Reshaping a nanobody against a YolD-like protein

The starting design is a nanobody (VHH) that lies along a strand of its target, a YolD-like protein from Paenibacillaceae. All structures and outcomes here are computed predictions, with nothing measured in a lab.

Target sequence: MRVLQFLLNAPIRRRIRTLQAKLELLANRVEQLELTLEASGFPDIETREKLYMSMGKPLTVLVGDSVIQGTLFSILNESLELRDDSGQLVMIPLPRITAIRF

Starting nanobody: QVQLQESGGGLVQAGESLRLSCAASGGFRILRQPGWFRQAPGKEREFVASIDLAVGIIYAMDFVKGRFTISRDNSKNTLYLQMNSLKPEDTAVYYCAAFIAPLNPPRSDEADYWGQGTQVTVSS

The two are predicted to dock like this:
């Protein structure tokens, strides 16, 4: 790279570094929000107790924009298993659950 | 267009394991719900398992409970079906399929993309 071309590219390189720093900051904030969401405790203690008392009973689980209905089949460390009306098993990640309706 | 390529099929003894792979050209970025179907001789194609890539929900038929596990790699370019404790009734051609929109339950007549299939034969 010639010296003149290096100097002419300096404003562009500064913009690239600024964007990289902003991208890195946003990635870190997304990661922290995800960790905070997991730690903020949904399902909370009361909901977890209701889940154990609801084994074999119907539930409605909201996951993002998806609504899943079924009978609570099992509770695992990181997921729920429901059996839906078609007889299929539906495994739902606990951290992805936004609400449960009993 | 997305093309799906299955691999990992073969002849095994009852009780053994196989892992099927499905590679997607261009990855699974435009696909919401990739999954597996199978077709035994003289039977209709039936759903086995799928994963909703947006929310991480796994759908599976009851007959595979505890034996088959669907998963994907970190790049999301390859879908796996780990098949343990295989039985002769698992003998079939296994197809990778993908849906752009989520379906519950997934039906074979609504898949947007299909692989060519890989034969799994389980002898007693």
């Amino acid at each position: 790279m010639r010296v003149l071309q290096f100097l002419l590219n300096a404003p562009i390189r500064r913009r690239i570094r600024t964007l990289q720093a902003k991208l890195e900051l946003l990635a870190n904030r997304v990661e922290q929000l995800e960790l905070t969401l997991e730690a903020s405790g949904f399902p909370d203690i009361e909901t977890r107790e209701k889940l154990y008392m609801s084994m074999g009973k119907p539930l409605t689980v909201l996951v993002g924009d998806s609504v899943i209905q079924g009978t609570l089949f099992s509770i695992l460390n990181e997921s729920l298993e429901l059996r839906d009306d078609s007889g299929q098993l539906v495994m739902i990640p606990l951290p992805r659950i936004t609400a449960i309706r009993f | 267009q997305v093309q799906l390529q299955e691999s990992g099929g073969g002849l095994v003894q009852a009780g053994e394991s196989l892992r099927l792979s499905c590679a997607a050209s261009g990855g699974f970025r435009i696909l919401r719900q990739p999954g597996w179907f199978r077709q035994a001789p003289g039977k209709e194609r039936e759903f086995v398992a799928s994963i909703d890539l947006a929310v991480g929900i796994i759908y599976a038929m009851d007959f595979v409970k505890g034996r088959f596990t669907i998963s994907r790699d970190n790049s999301k370019n390859t879908l796996y079906l780990q098949m343990n404790s295989l039985k002769p009734e698992d003998t079939a051609v296994y197809y990778c399929a993908a849906f752009i929109a989520p379906l519950n339950p997934p039906r074979s007549d609504e898949a947007d993309y299909w692989g060519q299939g890989t034969q799994v034969t389980v002898s007693s």

Numbering runs sequentially along each chain, not by an antibody scheme. Binder Ile58 and Ala60 pair backbone to backbone with target Met91 and Leu89. Alongside, the binder's CDR2 loop rests Val55, Ile57 and Tyr59 on a mostly hydrophobic surface, while binder Arg32 and Asp62 form salt bridges with target Asp65 and Arg83. Every swap is made in the binder, and each mutant is compared with the current lead, the best design so far.

1. Val55Ser/Asn104Ser. Val55 touches target Val63 and hydrogen-bonds through its backbone to target Arg96, while Asn104, in CDR3, bonds to target Gln88. The modelled interface is essentially unchanged, and the starting design stays. Ser55 still meets Val63, but both hydrogen bonds disappear, suggesting that they matter little here.

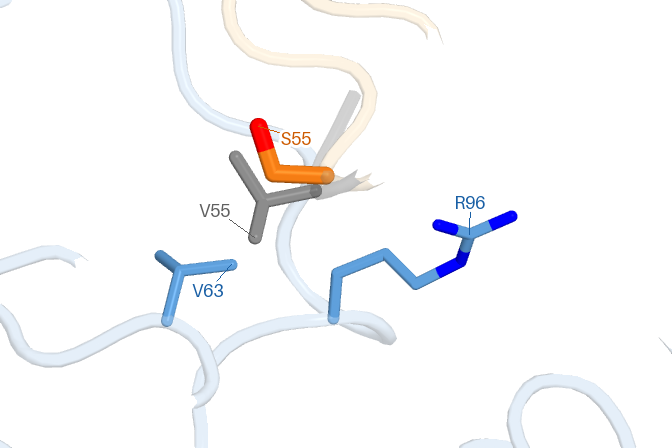
Val55Ser, with the old side chain gray, the new one orange, and target Val63 and Arg96 blue. Throughout, dashed lines are the polar contacts of just the one model drawn; the text goes by what most predictions agree on, which may be fewer bonds.

2. Pro105Arg. This CDR3 proline only grazes target Ser86 and Gln88. The modelled interface improves greatly, and the mutant becomes the current lead. Arg105 forms a salt bridge with target Asp85 and leans on Ser86, while the backbone of binder Asn104 bonds to Gln88. A long, positive side chain probably suits this acidic turn.

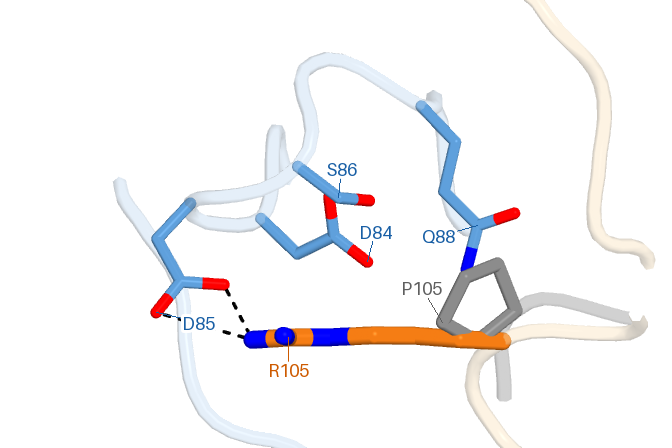
Pro105Arg beside target Asp84, Asp85, Ser86 and Gln88.

3. Val55Ile/Tyr59Asp. Val55 sits against target Val63, and Tyr59 covers target Ile68, Gln88 and Val90. The calculation strongly disfavors the pair and finds no reliable pose. Replacing an aromatic ring with a charge beside hydrophobic residues is plausibly costly, though either swap could contribute.

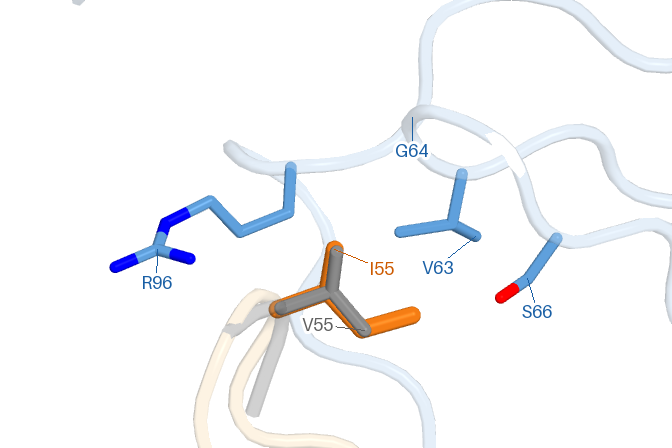
Val55Ile near target Val63, Ser66 and Arg96.

4. Arg32Phe/Val55Asn. Arg32, in CDR1, pairs with target Asp65, and Val55 contacts target Val63. This mutant is computed to be highly unfavorable, and its placement is uncertain. Phenylalanine cannot keep the salt bridge, and asparagine makes a nonpolar contact polar, so both may hurt.

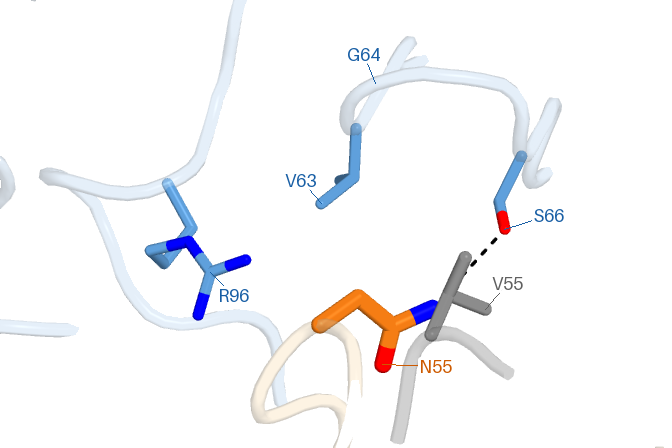
Val55Asn with target Val63, Gly64 and Ser66.

5. Gly56Ser/Asn104Phe. Gly56, in CDR2, brushes target Met91 and Pro93, while the Asn104 backbone bonds to target Gln88. The modelled interface deteriorates sharply, leaving no dependable pose. The loop may need glycine's small size or flexibility, but the bulky phenylalanine could also be responsible.

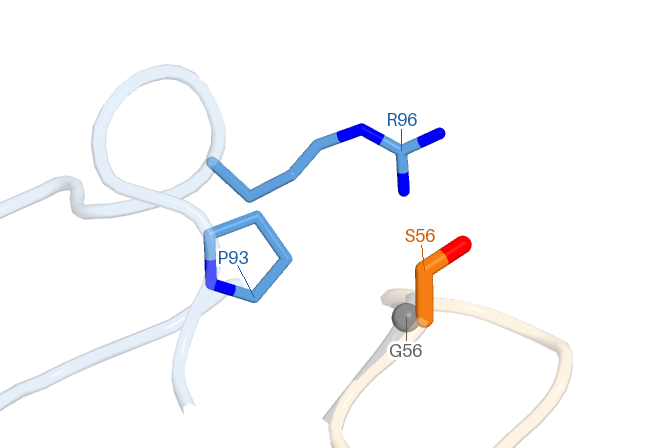
Gly56Ser next to target Pro93 and Arg96.

6. Ile57Asp. Ile57 nestles among target Val63, Ile68 and Ile92. The swap is strongly disfavored by the calculation. The nanobody no longer settles in a clear position, probably because burying a carboxylate in this hydrophobic patch strips away its water without offering a partner.

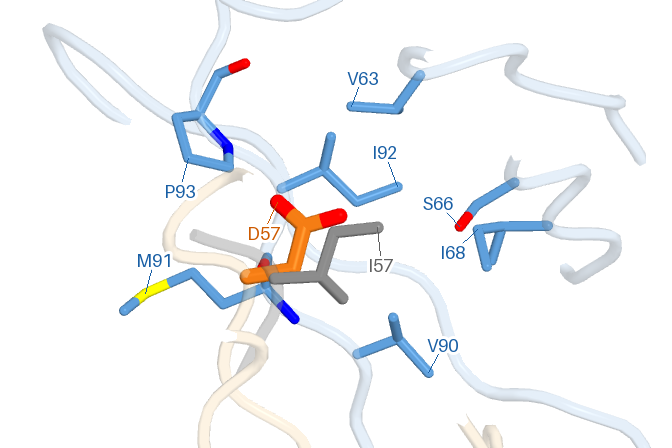
Ile57Asp among target Val63, Ile68 and Ile92.

7. Ile57Arg. The same isoleucine, against target Val63, Ile68 and Ile92, now gives way to a positive residue. The modelled interface deteriorates severely, with no trustworthy pose. Since both charges fare badly, the patch appears to need a nonpolar partner.

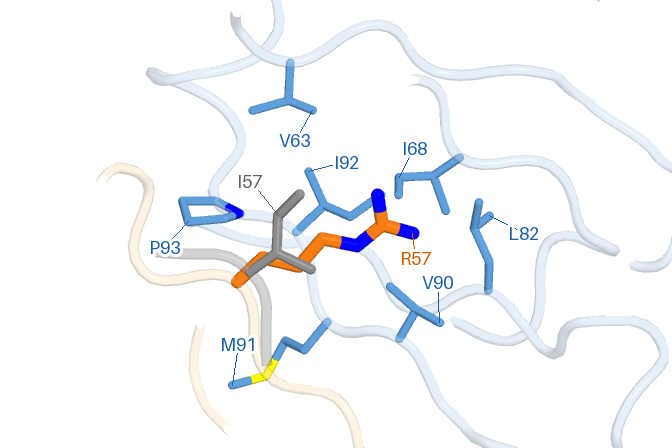
Ile57Arg facing target Val63, Ile68, Val90 and Ile92.

8. Val55Ile. The valine touching target Val63 grows by one carbon, this time with no accompanying swap. The result is computed to be unfavorable. Ile55 still touches Val63, so the contacts do not explain the decline, though a tight fit is possible. The larger decline in mutant 3 implicates Tyr59Asp as well.

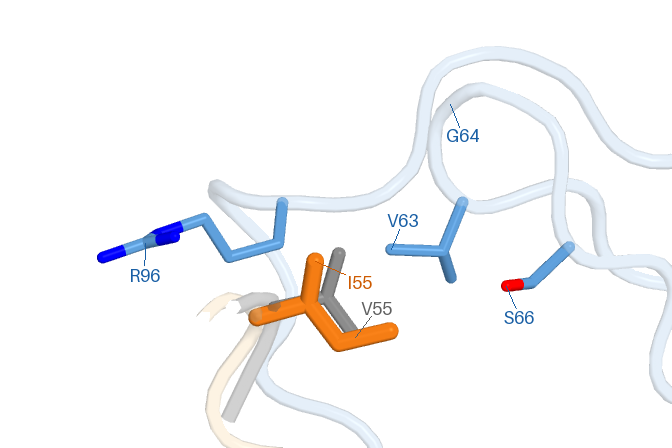
Val55Ile alongside target Val63, Gly64 and Arg96.

9. Tyr59Ala. The tyrosine lies across target Ile68, Gln88 and Val90. The calculation heavily disfavors trimming it, and cannot place the binder with confidence. Alanine adds no charge, so the likely cause is loss of the ring's broad packing surface.

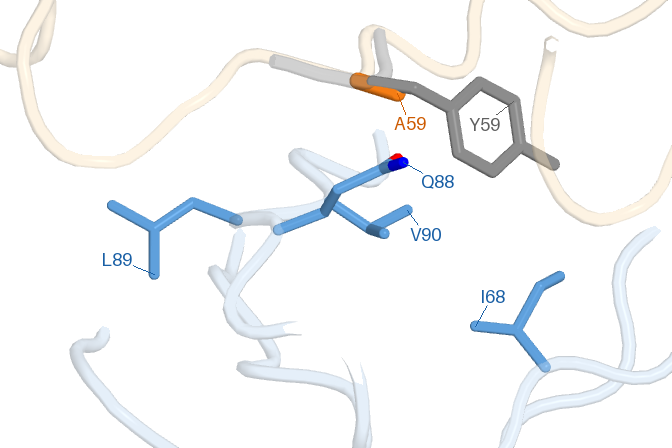
Tyr59Ala opposite target Ile68, Gln88 and Val90.

10. Gly56Thr/Asn104Asp. Gly56 lightly contacts target Met91 and Pro93, and Asn104 has its backbone bond to target Gln88. Together the swaps are computed to be very unfavorable, and no convincing pose emerges. The echo of mutant 5 suggests that position 56 has little room, but both mutants also alter position 104.

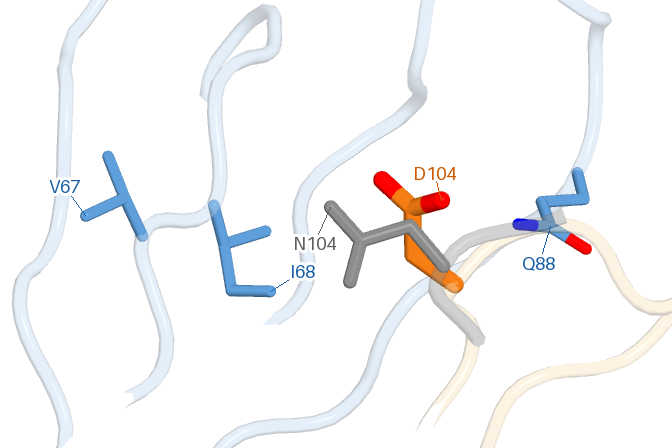
Asn104Asp near target Val67, Ile68 and Gln88.

11. Ile57Val/Pro106Asn. Ile57 meets target Val63, Ile68 and Ile92, while Pro106, in CDR3, skims target Gln88. The modelled interface improves, and both swaps join Arg105 in the current lead. Val57 retains Ile68 and Ile92, and Asn106 hydrogen-bonds to Gln88. Binder Arg32 gains a bond to target Ser66, and binder Phe47 replaces Tyr59 against Gln88, while Arg105 stops leaning on target Ser86. Adding a polar contact while keeping position 57 hydrophobic may explain the gain, though neither swap is tested alone.

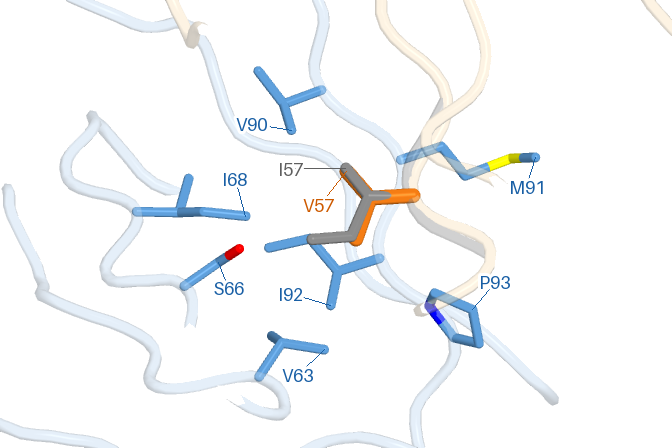
Ile57Val amid target Val63, Ile68 and Ile92.

12. Asp52Thr/Val55Trp. In CDR2, Asp52 just reaches target Ser66, and Val55 rests on target Val63. The calculation strongly disfavors this mutant, whose pose is unresolved. Tryptophan may be too large where even isoleucine is disfavored, and losing the aspartate could add to the cost.

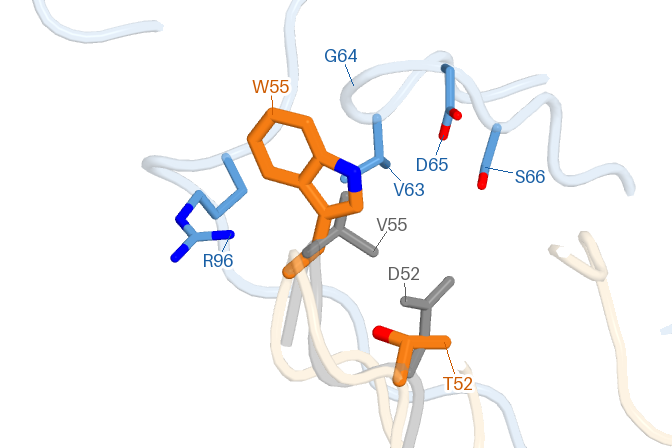
Asp52Thr/Val55Trp by target Val63, Asp65 and Ser66.

13. Asp52Gly/Asn104Thr. Asp52 has only its glancing contact with target Ser66, and Asn104 has no stable partner in the current lead. The modelled interface deteriorates greatly, with no reliable placement. Lost contacts hardly account for this; perhaps Asp52 helps hold CDR2 in shape.

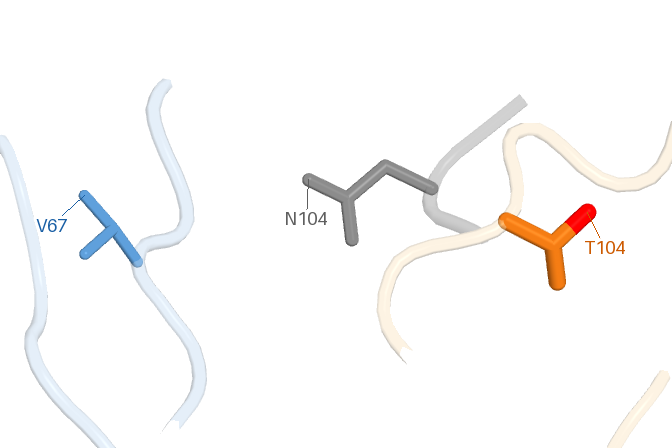
Asn104Thr with target Val67.

14. Arg32Gly/Arg105Asn. Arg32 engages target Asp65 and Ser66, while Arg105 now bonds through its backbone to target Gln88. Removing these arginines is computed to be unfavorable. Gly32 makes no lasting contact, Asn105 scarcely reaches Gln88, and binder Phe47 loses its packing there. The missing salt bridge to Asp65 is a plausible cause, but the swaps cannot be separated.

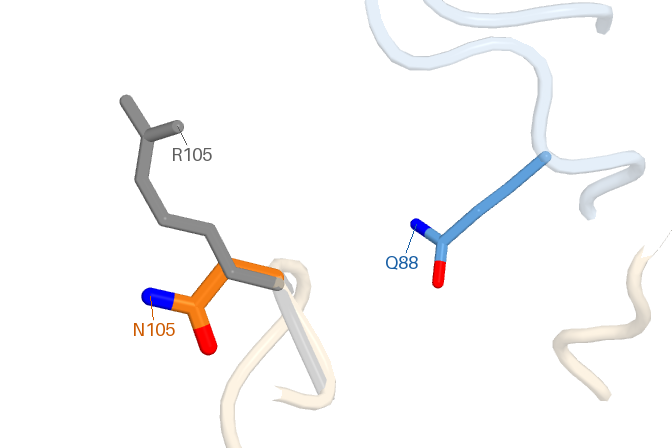
Arg105Asn beside target Gln88.

15. Val55Ser. The valine against target Val63 again becomes serine, now on its own. The modelled interface deteriorates. Ser55 keeps that contact and even adds a backbone hydrogen bond to target Arg96, so the contacts offer no clear explanation. Valine's nonpolar bulk may fit better, although the neutral mutant 1 suggests that this depends on the surrounding sequence.

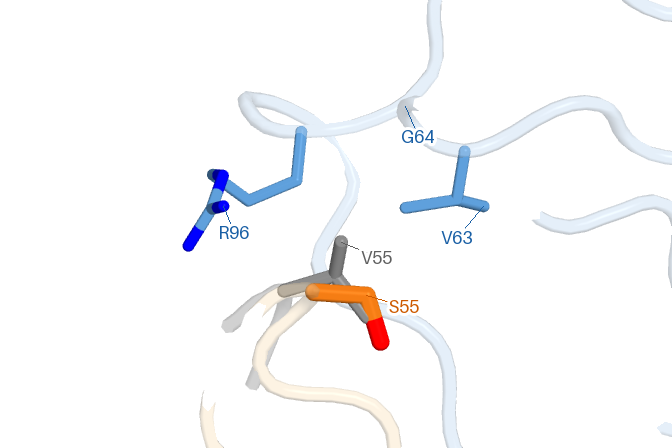
Val55Ser near target Val63, Gly64 and Arg96.

16. Ile58Asn/Tyr59Met. Ile58 pairs its backbone with that of target Met91, and Tyr59 presses on target Val90. The combination is heavily disfavored by the calculation and has no well-defined pose. Asparagine could make the same backbone bond but is less suited to strands, and methionine may be a poor substitute for the flat ring.

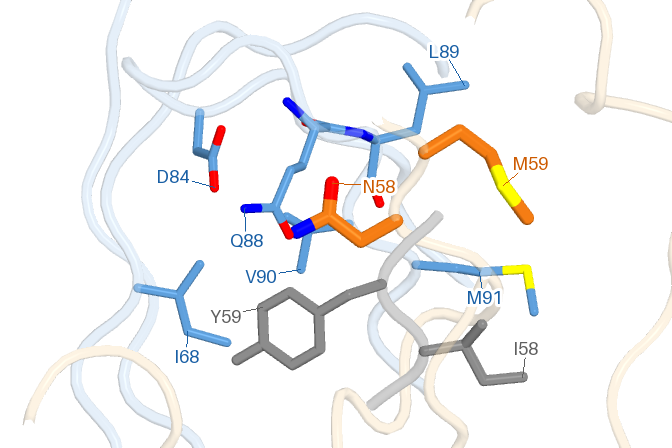
Ile58Asn/Tyr59Met along target Leu89, Val90 and Met91.

17. Asn104Gln/Ala111Val. Neither CDR3 residue has a consistent contact with the target. The pair is computed to be favorable and enters the current lead. Gln104 lies against target Ile68, hydrogen-bonds to the backbone of target Gln69, and bonds through its own backbone to target Gln88. Binder Met61 gains packing against target Gly87, and binder Asp62 a backbone bond to it. Glutamine's extra reach is the likely reason, although Val111, still without a stable contact, could help indirectly.

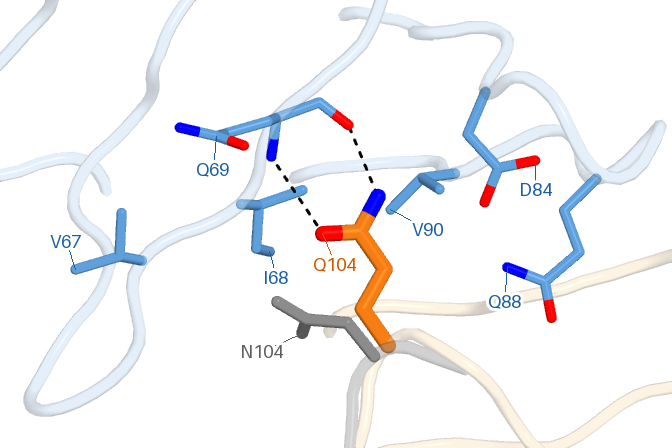
Asn104Gln with target Ile68, Gln69 and Gln88.

The best design carries Ile57Val/Asn104Gln/Pro105Arg/Pro106Asn/Ala111Val. Its modelled interface improves greatly on the starting one and is predicted with confidence.

Final nanobody: QVQLQESGGGLVQAGESLRLSCAASGGFRILRQPGWFRQAPGKEREFVASIDLAVGVIYAMDFVKGRFTISRDNSKNTLYLQMNSLKPEDTAVYYCAAFIAPLQRNRSDEVDYWGQGTQVTVSS

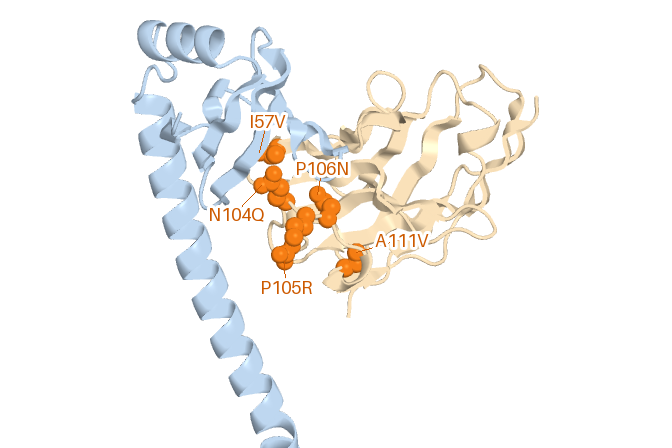
The whole final complex, with the target pale blue, the binder pale orange, and side chains that differ from the start as orange spheres.

For this target, the predictions favor a binder that pairs its backbone at positions 58, 60 and 62 with target Met91, Leu89 and Gly87, and covers the neighboring hydrophobic surface. On the binder, that means valine at 55, valine or isoleucine at 57, and tyrosine at 59. Around this core, binder Arg32, Asp62 and Lys65 meet opposite charges at target Asp65, Arg83 and Glu81.

In CDR3, the predictions favor polar side chains with enough reach: glutamine at 104, arginine at 105 and asparagine at 106. Only the arginine's benefit is isolated, and its salt bridge does not persist in the final model. The clearest things to avoid are a charge at binder position 57, trimming the ring at 59 and extra bulk at 55. Replacing binder Arg32, Asp52, Gly56 or Ile58 also looks risky, though that evidence comes only from paired swaps.